The target was a haloacid dehalogenase from an unclassified member of Candidatus Bathyarchaeota.

Target sequence: MTLREIIDNFQGELDEKAKVHEEIAVVTRKLIFYSKHGIMAIHRGDVAEAKSKIEQMELMRKRLDAILDLHRDAYTGSVRVAIQEYAEAHILLSLVEQKHYPDPSELKISAISYILGLADSVGEFRRRALNCLLEGDLGEAERCLNIMKEIYGELISLEKAYVLARELRRKCDIARRIIDATLADVMMEARSSSLQKTVERLEEKIRDVKEGLRET

Starting minibinder sequence: MSDEEFLELWARFLRFVARLAREYIREERELARQTFRQRLEGERGGGSPEIDRALEDAIEIFDERGEQLREFLDDLSEMLADAARRLARRR

Predicted starting complex, target first:
Amino acid sequence: MTLREIIDNFQGELDEKAKVHEEIAVVTRKLIFYSKHGIMAIHRGDVAEAKSKIEQMELMRKRLDAILDLHRDAYTGSVRVAIQEYAEAHILLSLVEQKHYPDPSELKISAISYILGLADSVGEFRRRALNCLLEGDLGEAERCLNIMKEIYGELISLEKAYVLARELRRKCDIARRIIDATLADVMMEARSSSLQKTVERLEEKIRDVKEGLRET
Amino acid sequence: MSDEEFLELWARFLRFVARLAREYIREERELARQTFRQRLEGERGGGSPEIDRALEDAIEIFDERGEQLREFLDDLSEMLADAARRLARRR
């Protein structure tokens, strides 16, 4: 076998690998795009847009899965990032709409990918809490804070996950700071609500006095 | 001046105080909205550390004064209720 024949065989193999990598780059970029825009639509309360972006997200996930079924060695860092974003979008959607955590086996993602998406979702729940506070919905903002605390509490107890996913420690450190900031924001609105109730009680007393004086 | 006339003047004054307290609440809510918007900008990679610090300083002032105002209004509410009860007993 000549060196030319050896190199010609490599070129065919490398050309195919390059084409697969290019296709994965396109699909993962689109998957991230639709995941992020689906999350943004959820934050705006734009149900039609959110549904549209989630459907496009699922289409890109199916394309990615089909490529990886044929080319298992093409699972790269960009794929991991895209799957983490995909998980994050589903976690946000399921907790917002269905009030429960989505099943990782139904999403067909690894425990590590789900855990990292879960950690990242804390930031999206902070964003939701802030939007709820802008709209005057203290109850939903408090629910978001409680979800963030629940996620953080479970993740810091996962000793083995820190060995398997070193970035988890950084994400949990960020999550702790985000939770503290969100608590402060929720407390600001709660104090304003308490003051408003105090004023309402004074006004009620004033009305009672006026009615008592008229009855004399 | 009768007790009833004095209590009526007091009630008018407290209505004015309540109106001022509602204006304070309106100002505090506007600050809160501005703060939440600024913090949303920071989450998207925007924002200004100087604006964030100014808002935090303002919140600290409003928080302290808001608690003082709440306590004052609670005290005034009890004083008005006591005065009304004393008048009712004289009848």
């Amino acid at each position: 076998m000549t060196l030319r024949e050896i190199i010609d065989n490599f070129q065919g193999e490398l050309d195919e690998k390059a084409k697969v990598h290019e296709e994965i780059a396109v699909v993962t970029r689109k998957l991230i795009f639709y995941s992020k825009h689906g999350i943004m639509a959820i934050h705006r309360g734009d149900v039609a847009e959110a549904k549209s972006k989630i459907e496009q997200m699922e289409l890109m996930r199916k394309r990615l899965d089909a490529i990886l079924d044929l080319h298992r060695d093409a699972y790269t860092g960009s794929v991991r990032v895209a799957i983490q974003e995909y998980a994050e979008a589903h976690i946000l959607l399921s907790l917002v709409e269905q009030k429960h955590y989505p099943d990782p086996s139904e999403l067909k993602i690894s425990a590590i990918s789900y855990i990292l998406g879960l950690a990242d979702s804390v930031g999206e729940f902070r964003r939701r809490a802030l939007n709820c506070l802008l709209e005057g919905d203290l109850g939903e903002a408090e629910r978001c804070l409680n979800i963030m605390k629940e996620i953080y509490g479970e993740l810091i107890s996962l000793e083995k996950a820190y060995v398997l996913a070193r970035e988890l420690r950084r994400k949990c450190d960020i999550a702790r700071r985000i939770i503290d900031a969100t608590l402060a924001d929720v407390m600001m609105e709660a104090r304003s609500s308490s003051l408003q109730k105090t004023v309402e009680r004074l006004e009620e007393k004033i009305r009672d006095v006026k009615e008592g004086l008229r009855e004399t | 001046m009768s007790d009833e006339e004095f209590l009526e003047l007091w009630a008018r004054f407290l209505r004015f105080v309540a109106r001022l307290a509602r204006e304070y609440i309106r100002e505090e809510r506007e600050l809160a909205r501005q703060t939440f918007r600024q913090r949303l900008e920071g989450e998207r990679g925007g924002g200004s550390p100087e604006i964030d610090r100014a808002l935090e300083d303002a919140i600290e002032i409003f928080d302290e004064r808001g608690e003082q105002l709440r306590e004052f209004l609670d005290d005034l509410s009890e004083m008005l209720a006591d005065a009304a009860r004393r008048l009712a007993r004289r009848r």

All structures and changes in binding were predicted by computer, and none was measured in the lab.

## Variant 1

The swaps E4R, A32F and I59A, made in the starting design, were predicted to destabilize the complex greatly. In the parent sequence, E4 on the first helix lay against target L213, while A32 and I59, one from each helix, met target M188. The variant could not be placed reliably on the target, so its contacts offered no explanation. The parent sequence was kept.

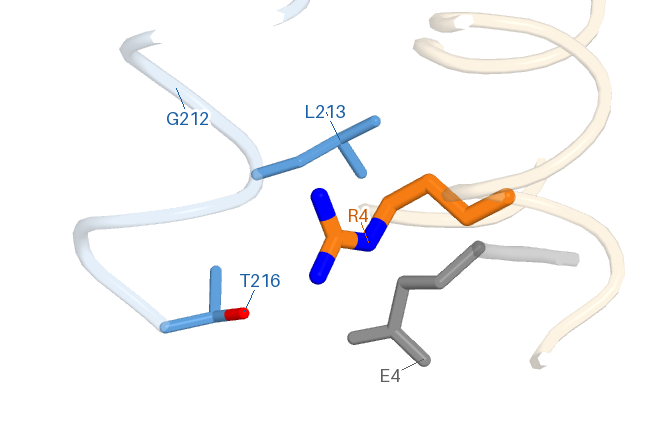
E4R is overlaid on the parent's pose near target L213 and T216, with the old side chain gray, the new one orange and target residues blue. Throughout, dashed lines are the polar contacts of just the one model drawn; the text counts only contacts that most of the models share.

## Variant 2

With R15M, L40Y and G66Y, the binder was predicted to bind far worse. R15 had sat near the like charge of target K210, L40 had nestled among target R127, L130, N131 and L134, and G66 had grazed target L195. No dependable binding mode emerged. Either tyrosine may have crowded the interface, outweighing any relief from removing the charge repulsion.

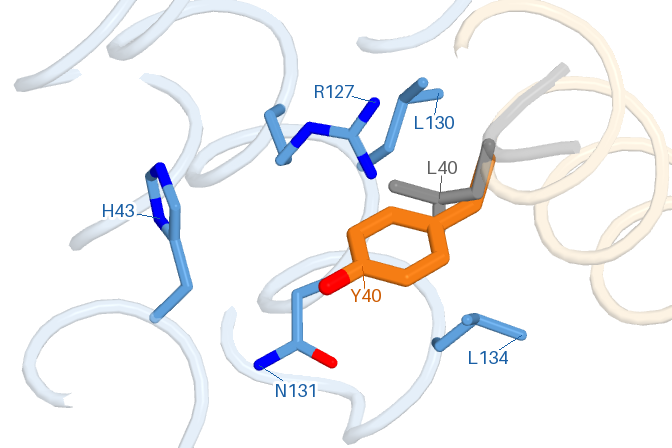
L40Y is shown among target R127, L130, N131 and L134.

## Variant 3

Together, E4I, L14M and D74W were expected to leave affinity about the same. I4 and M14 preserved the contacts with target L213 and I206, respectively. On the second helix, W74 leaned on target R201, which the aspartate had only brushed, and binder E78 gained a salt bridge to that arginine. However, binder L7 lost target V209 and binder L73 lost target T198. Gains and losses may have cancelled, and the swaps were not kept.

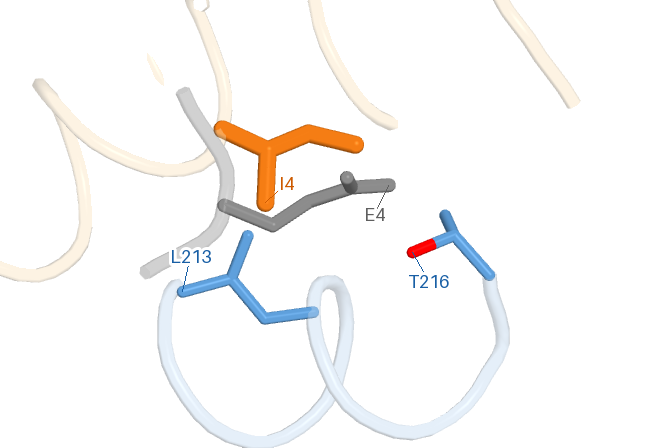
E4I is shown beside target L213 and T216.

## Variant 4

Combining A18P, R33A and F36Y on the first helix was expected to reduce affinity sharply. A18 and R33 had made only glancing contacts, but F36 had been surrounded by target L130, L133, L134, D185 and M188. The variant had no trustworthy pose. Proline tends to break a helix, and tyrosine adds a hydroxyl that may not suit this largely nonpolar patch, so either could have contributed.

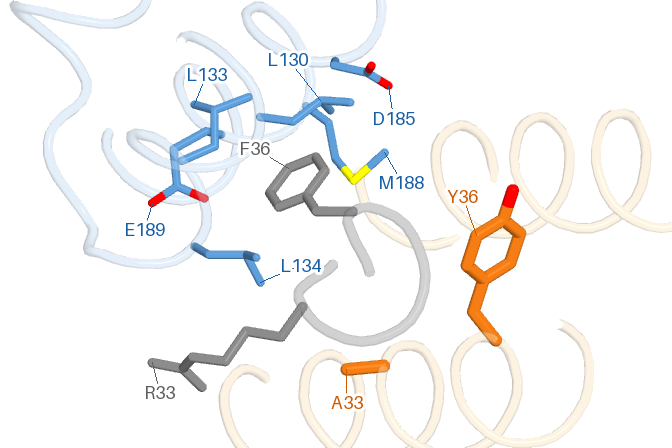
F36Y and R33A are overlaid on the parent's pose near target L130, L133, L134 and M188.

## Variant 5

The variant carrying E8D, F36R and A84G was predicted to bind worse. R36 still reached target L133 and L134 and formed a salt bridge with target E189, but it gave up the ring's packing against target L130, D185 and M188. The shorter D8 scarcely reached target L213, and G84 lost a faint contact with target V209. The new salt bridge apparently could not make up for the lost packing.

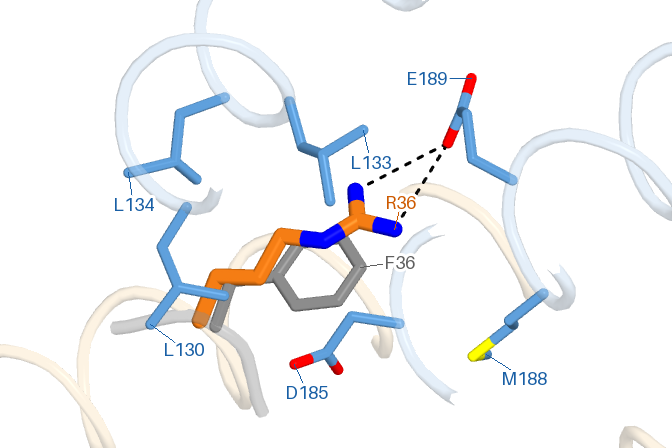
F36R is shown with target L133, L134, M188 and E189.

## Variant 6

F36E, R39H and I59V were predicted to destabilize the complex severely. In the parent sequence, R39 formed a salt bridge with target D185, and both F36 and I59 touched target M188. The variant's placement was uncertain. Plausibly, a glutamate was unwelcome among the target's leucines and near its acidic D185, especially once the binder's neighbouring arginine was gone.

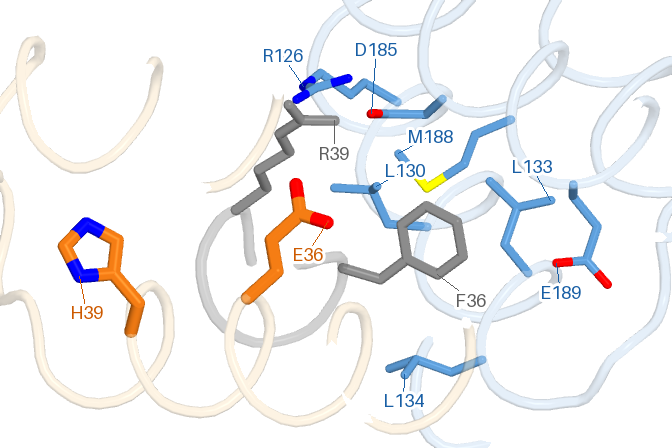
F36E and R39H are overlaid on the parent's pose near target R126, L130, D185 and M188.

## Variant 7

Swapping in E4A, F36R and R91Q gave a binder predicted to bind much worse. E4 and R91, at opposite ends of the binder chain, had rested on target L213 and T216. No reliable new contacts could be read. F36R had accompanied a smaller loss in variant 5, which suggested that the other swaps influenced how far the prediction fell.

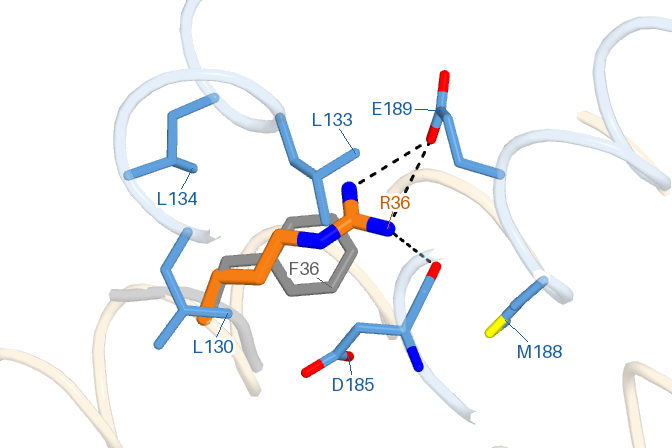
F36R is shown among target L130, L133, L134 and D185.

## Variant 8

R29Y, F36N and I59V were expected to reduce affinity greatly. R29 had made a salt bridge with target E189 and a hydrogen bond to target Q196. Tyrosine could not supply that charge, while asparagine and valine offered less nonpolar surface toward target M188. These remained possible causes only, since the variant found no convincing pose.

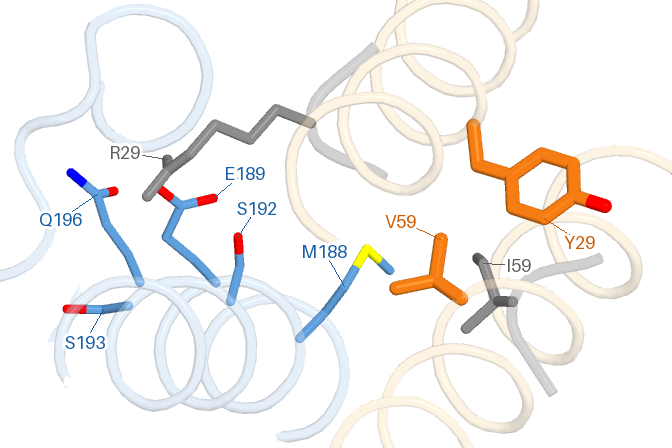
R29Y and I59V are overlaid on the parent's pose near target M188, E189 and Q196.

## Variant 9

After L7I, R70E and L73M, the binder was predicted to bind worse. Position 7 shifted from target V209 to L213. R70 had lain along target L195 and T198, whereas E70 formed a salt bridge with target R191 and hydrogen bonds to target S194 and the L195 backbone. M73 added target V199 and L202 to its T198 contact. Elsewhere, binder E8 and R39 lost their packing on target L213 and L130. With so much gained, the contacts did not readily explain the decline. The starting design remained the parent sequence.

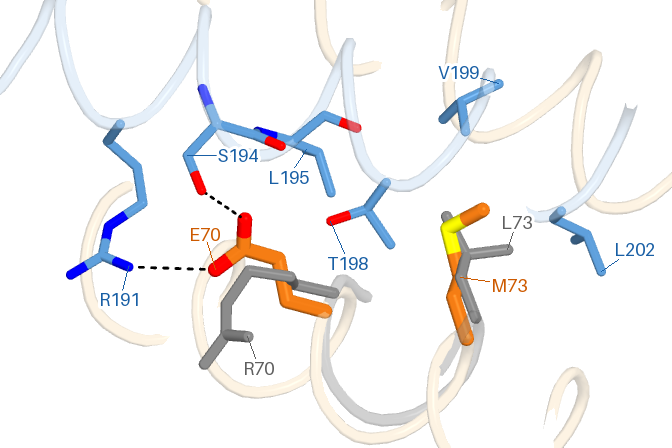
R70E and L73M are shown with target R191, S194, L195, T198 and L202.

## Variant 10

The combination of E4R, R15E and A32F was expected to enhance affinity. R4 stayed against target L213 and added hydrogen bonds to its backbone and to target T216. E15 replaced a repulsion with a salt bridge to target K210 and also touched target I206. F32 extended its packing from target M188 to S192, although binder R29 lost its hydrogen bond to target Q196.

Variant 1 had also carried E4R and A32F, so the contrast pointed to gaining E15, retaining I59, or both. This variant became the parent sequence.

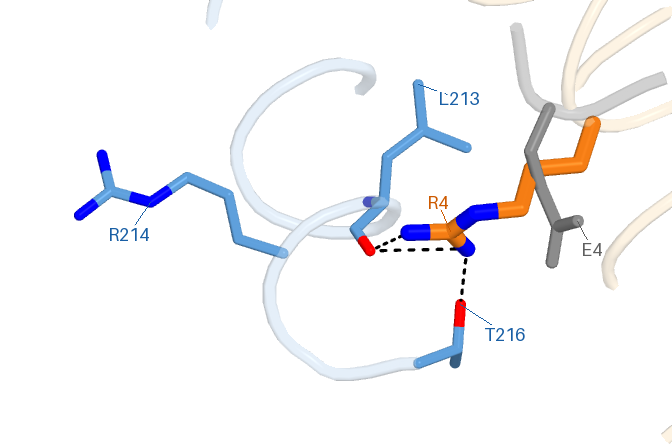
E4R is shown beside target L213, R214 and T216.

## Variant 11

Introducing E8F, E15K and L69I was predicted to destabilize the complex markedly. E8 had touched target L213, L69 had touched target L195, and E15 had paired with target K210. The variant could not be positioned with confidence. Lysine probably restored the repulsion at position 15, although the other swaps could have shared responsibility.

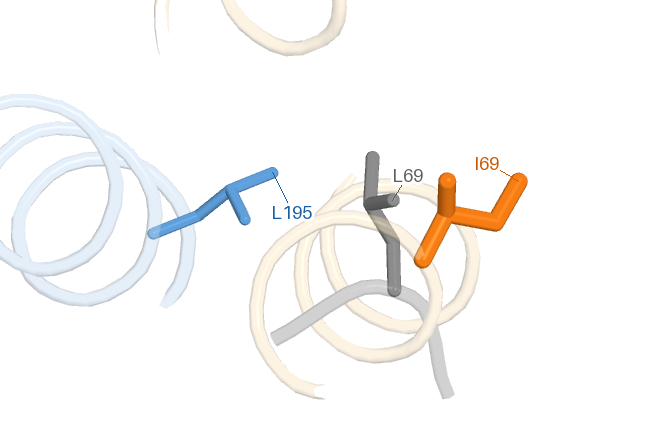
L69I is overlaid on the parent's pose beside target L195.

## Variant 12

A21Y, F32R and G66E were expected to reduce affinity. Y21 and E66 replaced small residues at the margin of contact, and both reached target L195. R32 kept target M188, made a salt bridge with target E189 and exchanged packing on target S192 for a hydrogen bond. These added contacts did not account for the result, though partly burying new charges may have cost more than it returned.

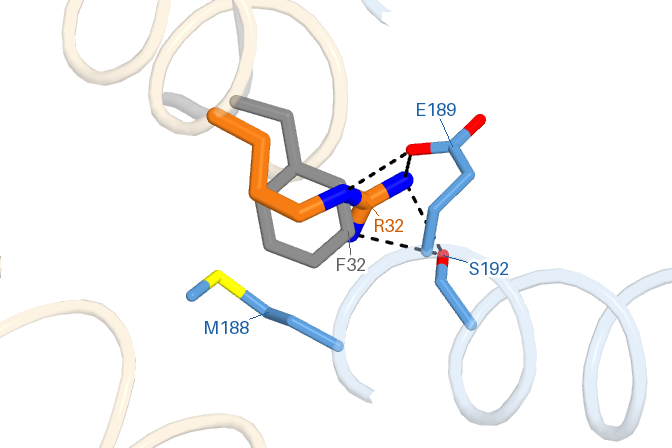
F32R is shown with target M188, E189 and S192.

## Variant 13

The binder bearing R44S, D74N and R91E was predicted to bind far worse. R44 had been close to the like charge of target R127, D74 had skimmed target T198 and R201, and the terminal R91 had rested on target T216. No credible pose resulted, and these modest earlier contacts left so large a loss unexplained.

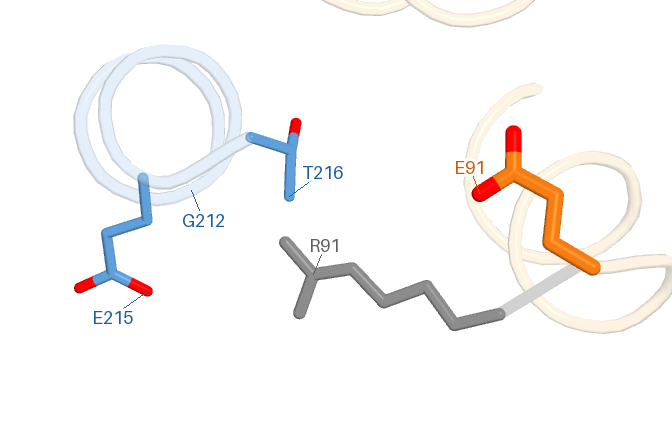
R91E is overlaid on the parent's pose near target G212, E215 and T216.

## Variant 14

R37M, R70V and L73K were predicted to destabilize the complex strongly. R37 had only grazed target L134, but on the second helix R70 had covered target L195 and T198, and L73 had also met T198. The new arrangement was unresolved. Valine may have been too short, or lysine too polar, for this stretch of packing. Variant 10 remained the parent sequence.

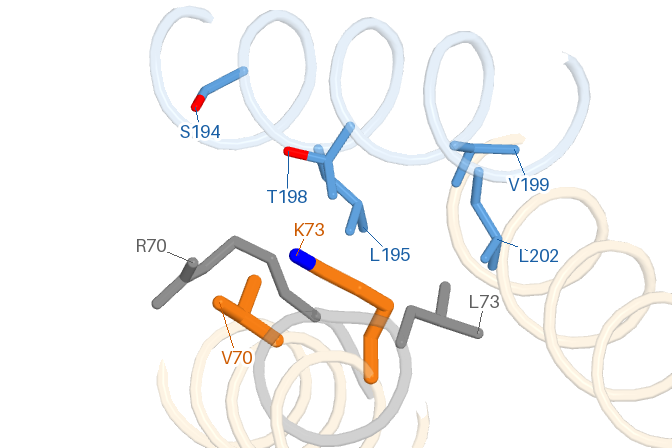
L73K and R70V are shown with target L195, T198, V199 and L202.

## Variant 15

With W10L, G42L and E43Q on the first helix, the binder was predicted to bind better. Positions 10 and 42 made no lasting target contact before or after. Q43 traded a salt bridge with target R126 for a hydrogen bond to the backbone of target G123 and packing against target R127. Binder R39 lost its packing on target D185 but kept their salt bridge. Glutamine may have fitted better, or replacing glycine may have steadied the helix, but no variant separated these effects. All three swaps were kept.

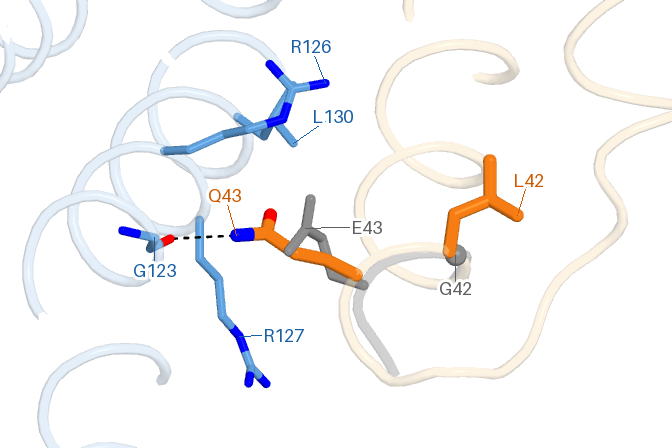
E43Q and G42L are shown with target G123, R126, R127 and L130.

## The resulting design

Variant 15 was the best overall and was predicted to bind far better than the starting design. It carried E4R, W10L, R15E, A32F, G42L and E43Q.

Final sequence: MSDREFLELLARFLEFVARLAREYIREERELFRQTFRQRLELQRGGGSPEIDRALEDAIEIFDERGEQLREFLDDLSEMLADAARRLARRR

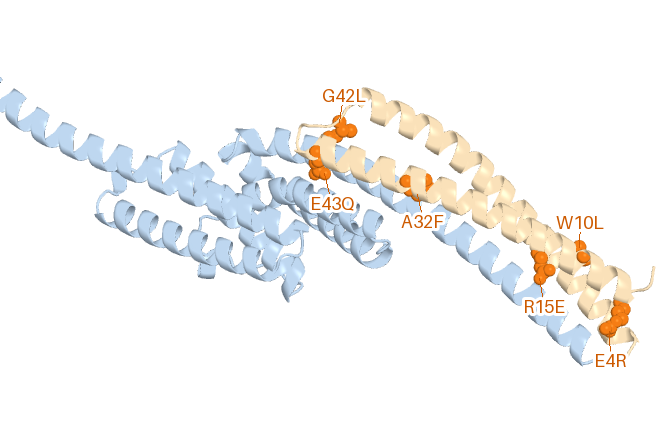
The whole final complex is shown with the target pale blue, the binder pale orange and side chains that differ from the start as orange spheres.

The predictions favored nonpolar packing along the target's helices. Binder F36 and L40 covered the patch around target L130, L133 and L134, while F32 and I59 met target M188. Binder Y24, I25 and L69 gathered around target L195, L73 met target T198, and L7, L14 and L80 lined target I206, V209 and L213.

Around this core, the favored design matched charges: acidic side chains at binder positions 15 and 63 faced target K210 and R191, and arginines at 22, 29 and 39 faced target E203, E189 and D185. Hydrogen bond donors at positions 4 and 43 reached the target backbone at either end of the site.

The predictions disfavored every variant that replaced F36, shortened I59 or changed R70 and L73, as well as those that put proline in the first helix or returned a positive charge to position 15. Because swaps always came in groups, these preferences remained inferences. Extra contacts alone did not ensure better predicted binding, and both improvements left the existing large nonpolar interface residues in place.